Substitutions in a nanobody against an Asticcacaulis gene transfer agent family protein

The target is a gene transfer agent family protein from Asticcacaulis.

Target sequence: MTIKARGGDFVTIDGGKHAVLLTLRGLAAVEDESGFNGVDEIAVAVLNAHVKTFNRLLVECLVDGGLEREAATVLNVSSAEFQAAFQVVKTLVMQLFPKKAGAGGGEKVRKTPGATSGPTG

Starting nanobody, numbered sequentially along the chain: QVQLVESGGGLVQSGDSLRLSCTASGRIFIFFEVGWYRQAPGKRRELVADINVFGEINYADSVKGRFTISRDNTKDTVYLQMNSLKPEDTAVYYCNADRRWSGLDYWGKGTQVTVSS

In silico complex, binder last:
Amino acid sequence: MTIKARGGDFVTIDGGKHAVLLTLRGLAAVEDESGFNGVDEIAVAVLNAHVKTFNRLLVECLVDGGLEREAATVLNVSSAEFQAAFQVVKTLVMQLFPKKAGAGGGEKVRKTPGATSGPTG
Amino acid sequence: QVQLVESGGGLVQSGDSLRLSCTASGRIFIFFEVGWYRQAPGKRRELVADINVFGEINYADSVKGRFTISRDNTKDTVYLQMNSLKPEDTAVYYCNADRRWSGLDYWGKGTQVTVSS
């Protein structure tokens, strides 16, 4: 199964093409190291181009894409490659926030709701 | 926790405009997907518009081109500008703030919008 079929993509670093795959394992690793409270906070940090968060998430995505961890940790995204790599990683993170369904399509978790039908929530 | 307070509803005529506001108490609006839903009598609550944490906006087809959603994270406020209102837009409009991956989901009490023909 190709990386694209698994929801992954490719980044170019030092002229080399590398597979990246975003998984719950990688997100948990970022969450643990950085003290984020959940995926929502990681996503906002990536959106704001928080460099430490972006780099750590990229390392985890490279590992899950098949690169050996030691190799992934020594790769360095040049300033010339940053914008393209950032867009790839951002797109992967955006897949975690699919558009909400229209009327009546909610899949939200709520504490003991008052049996109201309707949107997620 | 988060409490949402809507304002701006009312009775207007077809073709008029209204602007709804929803202000969150309790902070950290930036981690939430925020939006507006509406429910007409006898109907299910439906999505009108939302903005995710990336700023991507999603509108129901029935309001595209007429409604504009925006958010101001410095004021923890989300807005819905409703132009060219139609009687079919008559509903209670609810503000929603949803933290997708934490299971936290908050709703306002709703504000009535009535559009007379």

All structures and effects on binding described here come from computation, not measurement.

The first variant is Phe54Ala, in CDR2, where the phenylalanine lies against target Ala43, Leu47, Lys90, Val93, Met94 and Phe97. It is predicted to improve binding and becomes the working design. Alanine keeps only target Leu47 and Met94, and the binder shifts, its Asn58 reaching target Ala103 while its Glu33 loses a salt bridge to target Lys100. Despite its many contacts, the ring may have hindered a better overall fit.

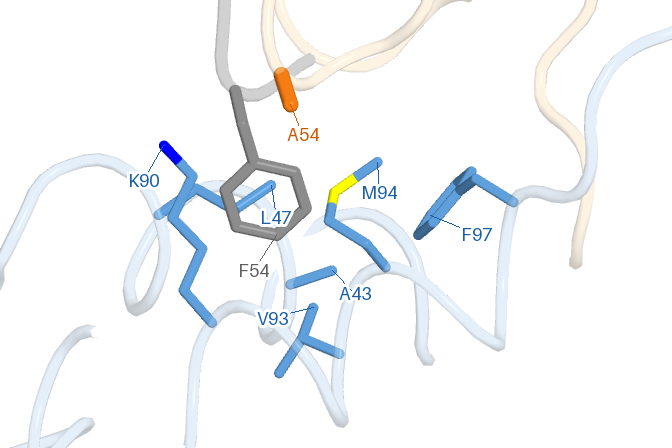
Phe54Ala near target Leu47, Met94 and Phe97, with the old side chain gray, the new one orange and target residues blue. Only one of the repeated predictions is pictured each time, with dashes for its possible hydrogen bonds; the text goes by what most predictions agree on, which may be fewer bonds.

Asn58Tyr replaces a CDR2 residue that touches target Lys99 and Ala103. Computed binding goes down. Tyrosine instead meets target Lys100, Ala101 and Gly102, and the salt bridge to Lys100 passes from binder Asp98 to Glu33. This exchange does not clearly explain the loss.

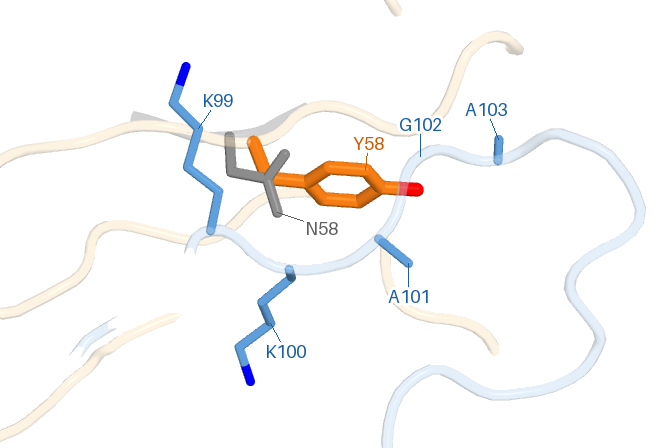
Asn58Tyr beside target residues Lys99 to Ala103.

Arg100Lys alters a CDR3 arginine that contacts target Phe97, hydrogen-bonds to the Pro98 backbone and sits near the like-charged Lys100. The variant underperforms in silico. Lysine retains the Phe97 contact and a main-chain bond to target Asp40 but misses Pro98, suggesting that arginine's reach is useful in this pose.

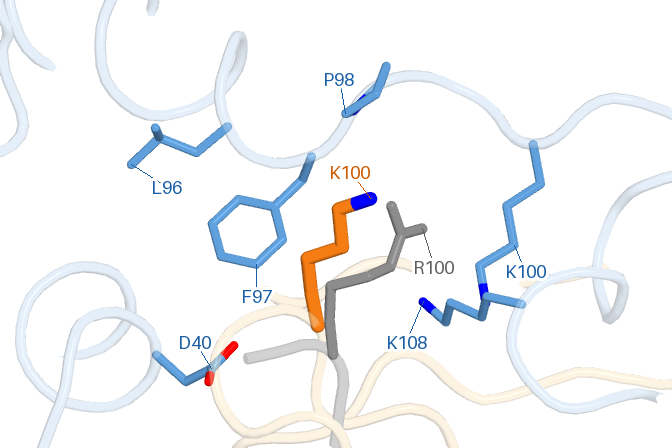
Arg100Lys with target Asp40, Phe97, Pro98 and Lys100.

Ser102Tyr enlarges a CDR3 residue that grazes target Asp40. It is predicted to impair binding. Tyrosine contacts Asp40 and bonds to the target Asn37 backbone, but binder Arg99 loses its own bond there, and Arg100 and Trp101 lose main-chain bonds to Asp40. The ring probably disrupts more than it adds.

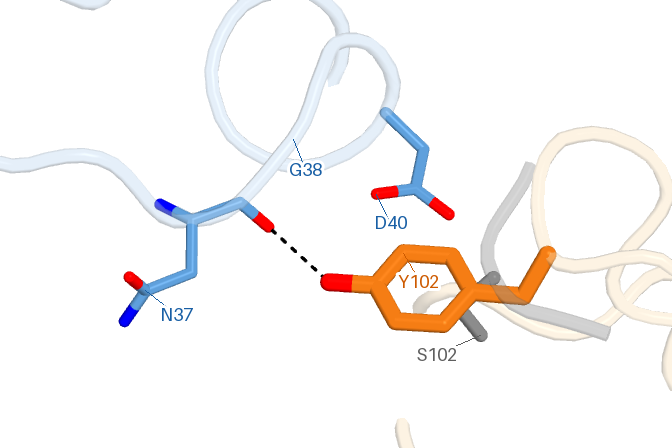
Ser102Tyr beside target Asn37, Gly38 and Asp40.

In Phe31Leu + Asn52Asp + Asn58Arg + Ser102Thr, the outgoing CDR1 phenylalanine covers target Asp40, Glu41 and Val44, while the other three respectively skim Met94, touch Lys99 and Ala103, and graze Asp40. The set is predicted to diminish binding. Binder Asp52 gains a salt bridge to target Lys99 and Arg58 bonds to the Lys100 backbone, but Leu31 reaches only Val44, and CDR3 loses bonds to target Asn37 and Asp40. These losses may outweigh the gains.

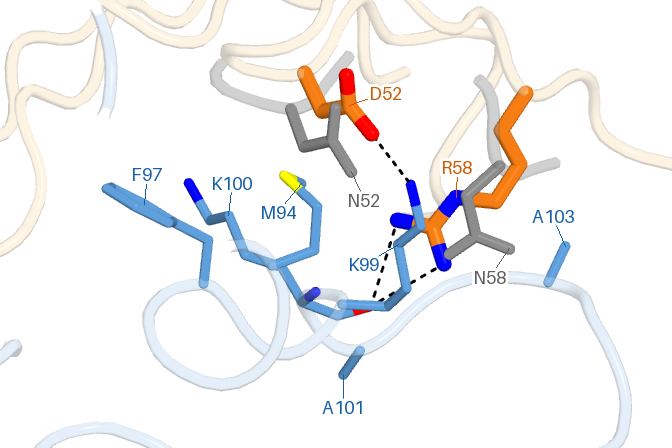
Asn58Arg and Asn52Asp near target Met94, Lys99 and Lys100.

Glu33Met + Asp50Ser + Val53Asp + Arg99Glu changes two acids near target Lys100, a valine against Val44 and Phe97, and an arginine salt-bridged to Asp40 and Glu41. Computed binding falls steeply, and no reliable complex emerges. Placing glutamate opposite two target acids is a plausible cause, though burying aspartate in a hydrophobic patch could also contribute.

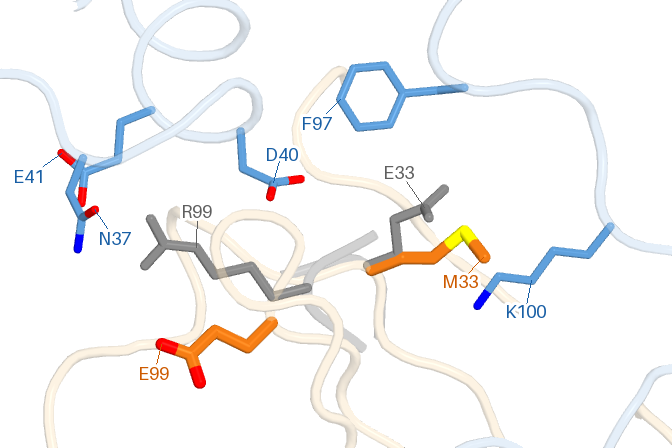
Arg99Glu and Glu33Met overlaid on the earlier pose, with target Asp40, Glu41 and Lys100.

Next is Phe31Tyr + Glu56Trp + Asn58Tyr + Asp105Glu. Binder Phe31 covers target Asp40, Glu41 and Val44, Asn58 touches Lys99 and Ala103, and Glu56 and Asp105 only brush Met94 and Gly114, respectively. The combination outperforms in silico and is carried forward. Binder Tyr31 preserves its contacts, Trp56 spreads across target Met94, Lys99 and Gly106 to Lys108, Tyr58 meets Lys100 and Gly102, and Glu105 has no stable partner. Tryptophan's broad surface may help, but no substitution is isolated, and Asn58Tyr alone was unfavorable.

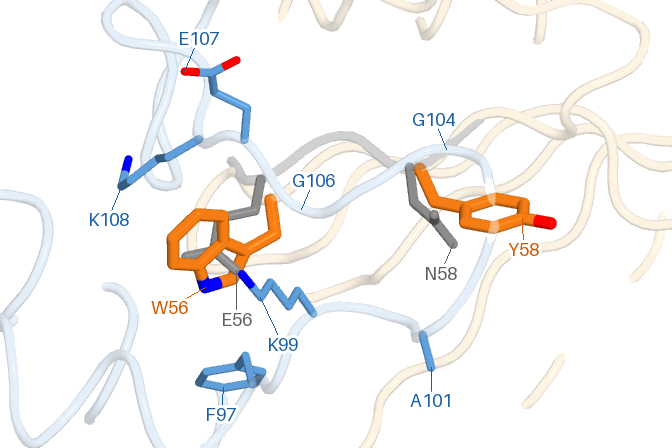
Asn58Tyr and Glu56Trp near target Lys99, Gly106 and Lys108, with the old binder overlaid on the new pose.

Ile51His + Ile57Leu + Tyr58Asp + Arg99Asn replaces, in order, a residue without lasting contacts, one against target Val109, one against Lys100 and Gly102, and the partner of Asp40 and Glu41. It is predicted to be strongly deleterious, leaving the binder's placement uncertain. Losing the Arg99 salt bridges is one possible reason among several.

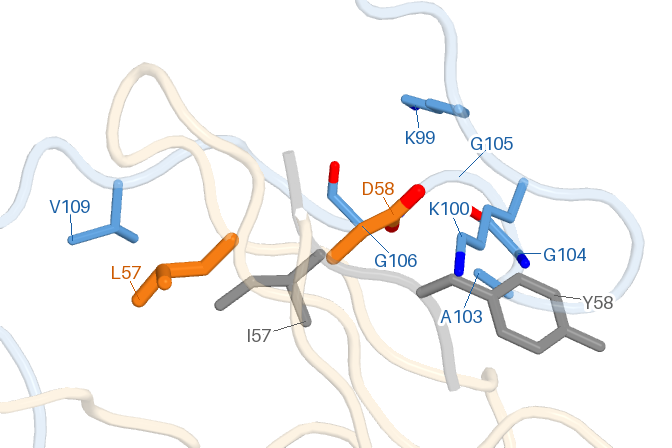
Tyr58Asp and Ile57Leu near target Lys100, Ala103 and Val109.

Arg100Lys is tried again, now with the arginine bonded to the target Leu96 backbone and resting on Phe97 and Pro98. It is predicted to be neutral and is not adopted. Lysine keeps only Phe97, so a long basic side chain apparently suffices in this background.

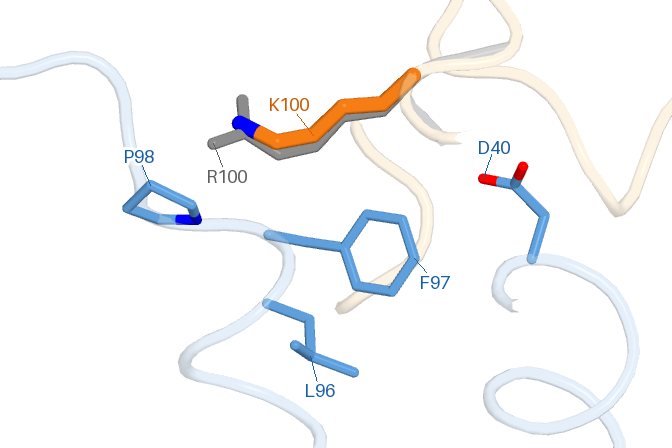
Arg100Lys near target Leu96, Phe97 and Pro98, with the old binder overlaid on the new pose.

Tyr31Phe + Ala54Gly + Trp56Glu + Arg99Gly alters both residues facing target Asp40 and Glu41, and two that contact Met94 and Lys108. Computed binding drops sharply, with no dependable docking. Removing the arginine's charge and the tryptophan's surface together probably weakens two parts of the interface.

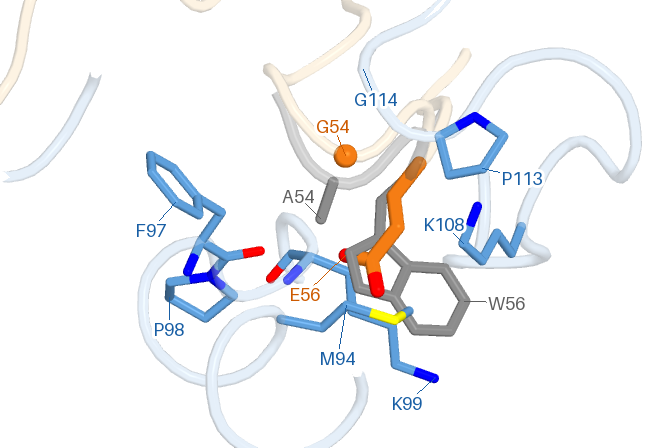
Trp56Glu and Ala54Gly overlaid on the earlier pose, with target Met94, Lys99 and Lys108.

Ala54Ile enlarges the residue that touches target Met94 and bonds through its backbone to Lys108. It is predicted to impair binding severely. Isoleucine reaches target Leu47, Met94 and Phe97, but the binder moves and its Asn52 loses hydrogen bonds to the target Phe97 and Pro98 backbone. As with phenylalanine, bulk here seems to prevent CDR2 from seating well.

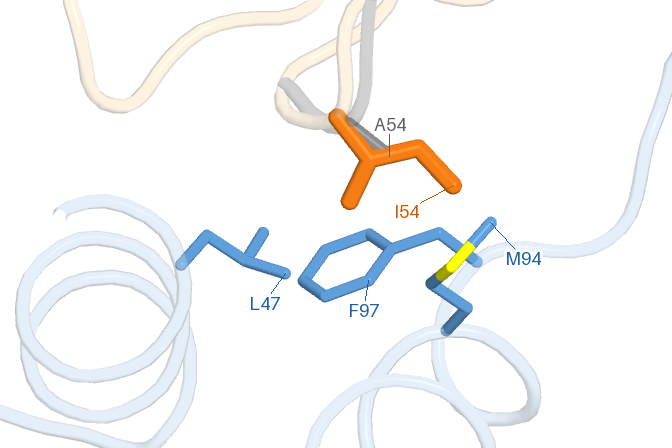
Ala54Ile against target Leu47, Met94 and Phe97, with the old binder overlaid on the new pose.

Gly55Pro + Ile57Ser + Tyr58Ile + Arg100Tyr affects residues that respectively skim target Lys108, touch Val109, meet Lys100 and Gly102, and engage Leu96 to Pro98. This variant underperforms in silico. Binder Pro55 and Ser57 lack stable contacts, Ile58 meets target Lys100 and Ala103, and Tyr100 keeps only Pro98. Binder Asn52 again loses its bonds to the target backbone, which may contribute.

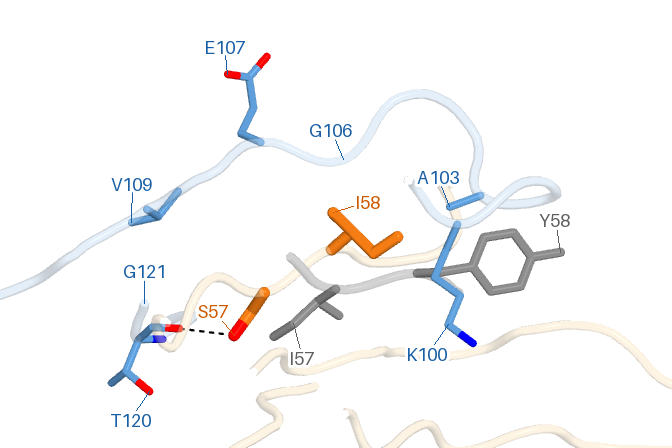
Tyr58Ile and Ile57Ser near target Lys100, Ala103 and Val109.

Val53Ile adds a methyl group to the CDR2 residue against target Phe97. Computed binding goes down. Isoleucine also reaches target Val44, but binder Ile30 loses that same contact, so the extra bulk may simply displace a neighbor.

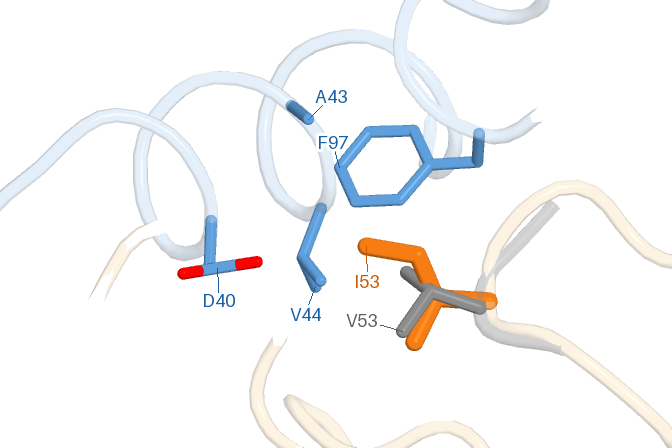
Val53Ile near target Val44 and Phe97, with the old binder overlaid on the new pose.

Tyr31Gly removes the ring lying over target Asp40, Glu41 and Val44. The substitution is predicted to be deleterious. Glycine scarcely reaches Asp40 and Val44, suggesting that this helical surface needs a large side chain to cover it.

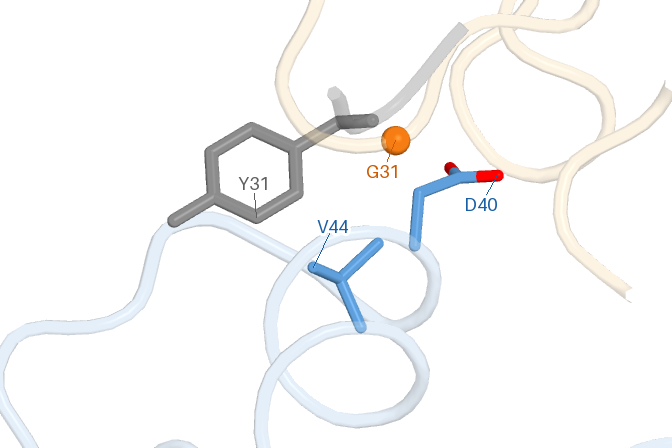
Tyr31Gly near target Asp40 and Val44, with the old binder overlaid on the new pose.

Tyr31Phe + Ala54Tyr + Arg99Gly + Arg100Gln changes residues contacting target Asp40, Glu41, Val44, Met94 and Leu96 to Pro98. It is predicted to diminish binding greatly, and no credible complex forms in the model. Bulk at binder position 54 and the missing Arg99 salt bridges are both plausible causes.

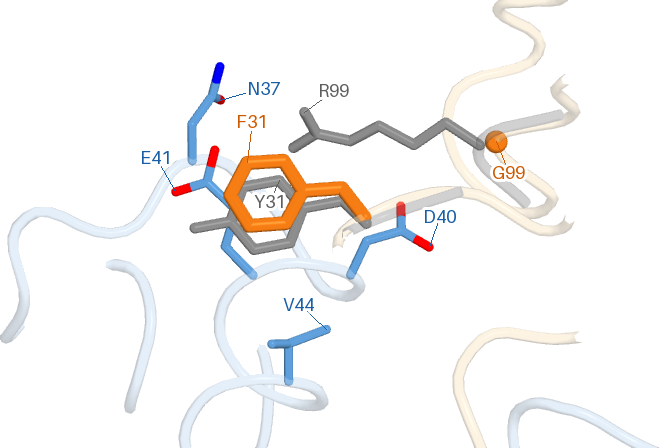
Tyr31Phe and Arg99Gly overlaid on the earlier pose, with target Asn37, Asp40, Glu41 and Val44.

Gly55Phe adds a ring where CDR2 only brushes target Lys108. It is predicted to impair binding. Phenylalanine finds no lasting partner and the pose moves; the contacts give no clear reason, though the loop may need glycine's backbone freedom.

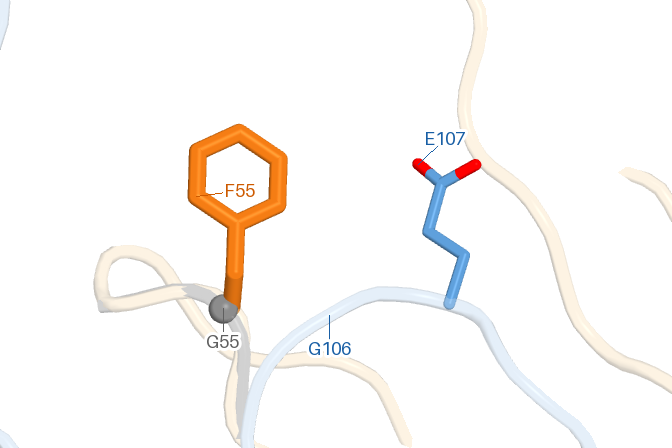
Gly55Phe near target Gly106 and Glu107, with the old binder overlaid on the new pose.

Phe29Leu changes a CDR1 residue with no persistent target contact. It is predicted to boost binding and joins the working design. Leucine makes no stable contact either, but the pose adjusts and binder framework residue Trp107 gains target Gly118. The effect is presumably indirect, perhaps through the shape of CDR1.

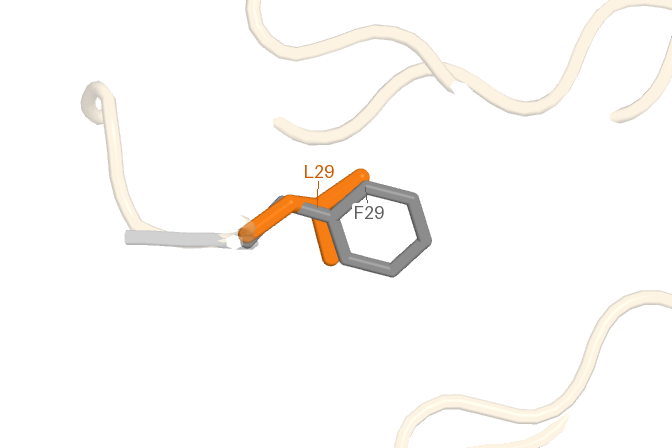
Phe29Leu, with no target residue close enough to be drawn.

Arg100Gly removes the side chain that bonds to the target Leu96 backbone and lies against Phe97 and Pro98. Computed binding plunges. Glycine holds none of these contacts, binder Trp101 loses its main-chain bond to target Asp40, and binder Trp107 leaves target Gly118 and Pro119. A long side chain here probably also steadies CDR3.

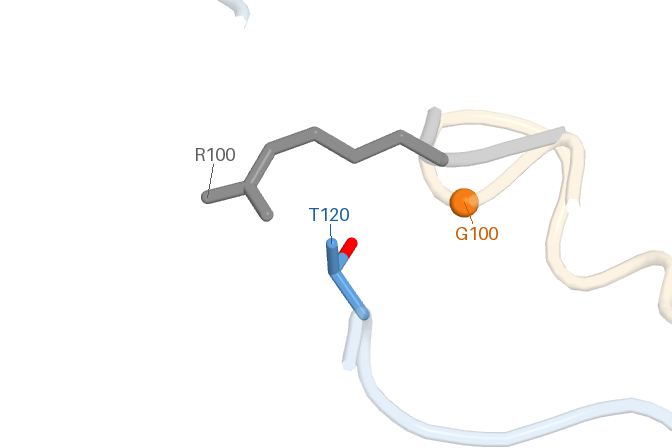
Arg100Gly with target Thr120, the old binder overlaid on the new pose.

In Tyr31Phe + Val53Phe + Ala54Ser + Glu105Arg, the outgoing residues respectively cover target Asp40, Glu41 and Val44, touch Phe97, touch Met94, and graze Ser117. The variant underperforms markedly in silico. Binder Phe53 spreads over target Ala43, Val44, Leu47 and Phe97, while Phe31 loses Asp40, Ser54 trades Met94 for Leu47, and Arg105 has no stable partner. Binder Glu33, Leu47 and Asp50 all lose target Lys100. Crowding at position 53 may drive this rearrangement, but it is not tested alone.

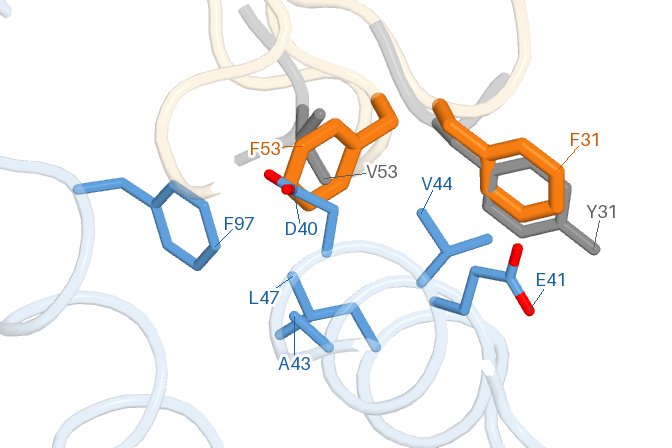
Val53Phe and Tyr31Phe near target Glu41, Val44, Leu47 and Phe97.

The best design carries Phe29Leu + Phe31Tyr + Phe54Ala + Glu56Trp + Asn58Tyr + Asp105Glu. It far outperforms the starting nanobody in silico, and its interface is modelled with confidence.

Final sequence: QVQLVESGGGLVQSGDSLRLSCTASGRILIYFEVGWYRQAPGKRRELVADINVAGWIYYADSVKGRFTISRDNTKDTVYLQMNSLKPEDTAVYYCNADRRWSGLEYWGKGTQVTVSS

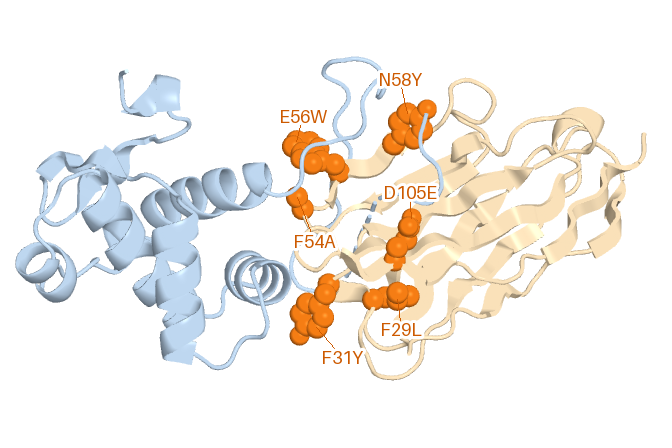
The final complex, with the target pale blue, the binder pale orange and side chains that differ from the start as orange spheres.

The predictions favor a CDR3 with Arg99 paired to target Asp40 and Glu41, arginine or possibly lysine at position 100 against target Phe97, and Trp101 bridging target Val39, Asp40, Leu96 and Phe97. Every variant lacking Arg99 fails to dock reliably, although each has other changes, and Trp101 is never varied. A ring at binder position 31 suits the target helix around Val44. CDR2 fares best with compact Val53, Ala54 and Gly55, with Asn52 bonded to the target backbone, and with Trp56 and Tyr58, supported only as part of a combination, against target Met94 and Lys99 to Ala103. Binder Glu33 provides a counter-charge for target Lys100, and leucine is preferred to phenylalanine at position 29. The predictions disfavor added bulk at binder positions 53 to 55 and 102, and glycine at 31 or 100; extra contacts tend not to help when they displace existing hydrogen bonds.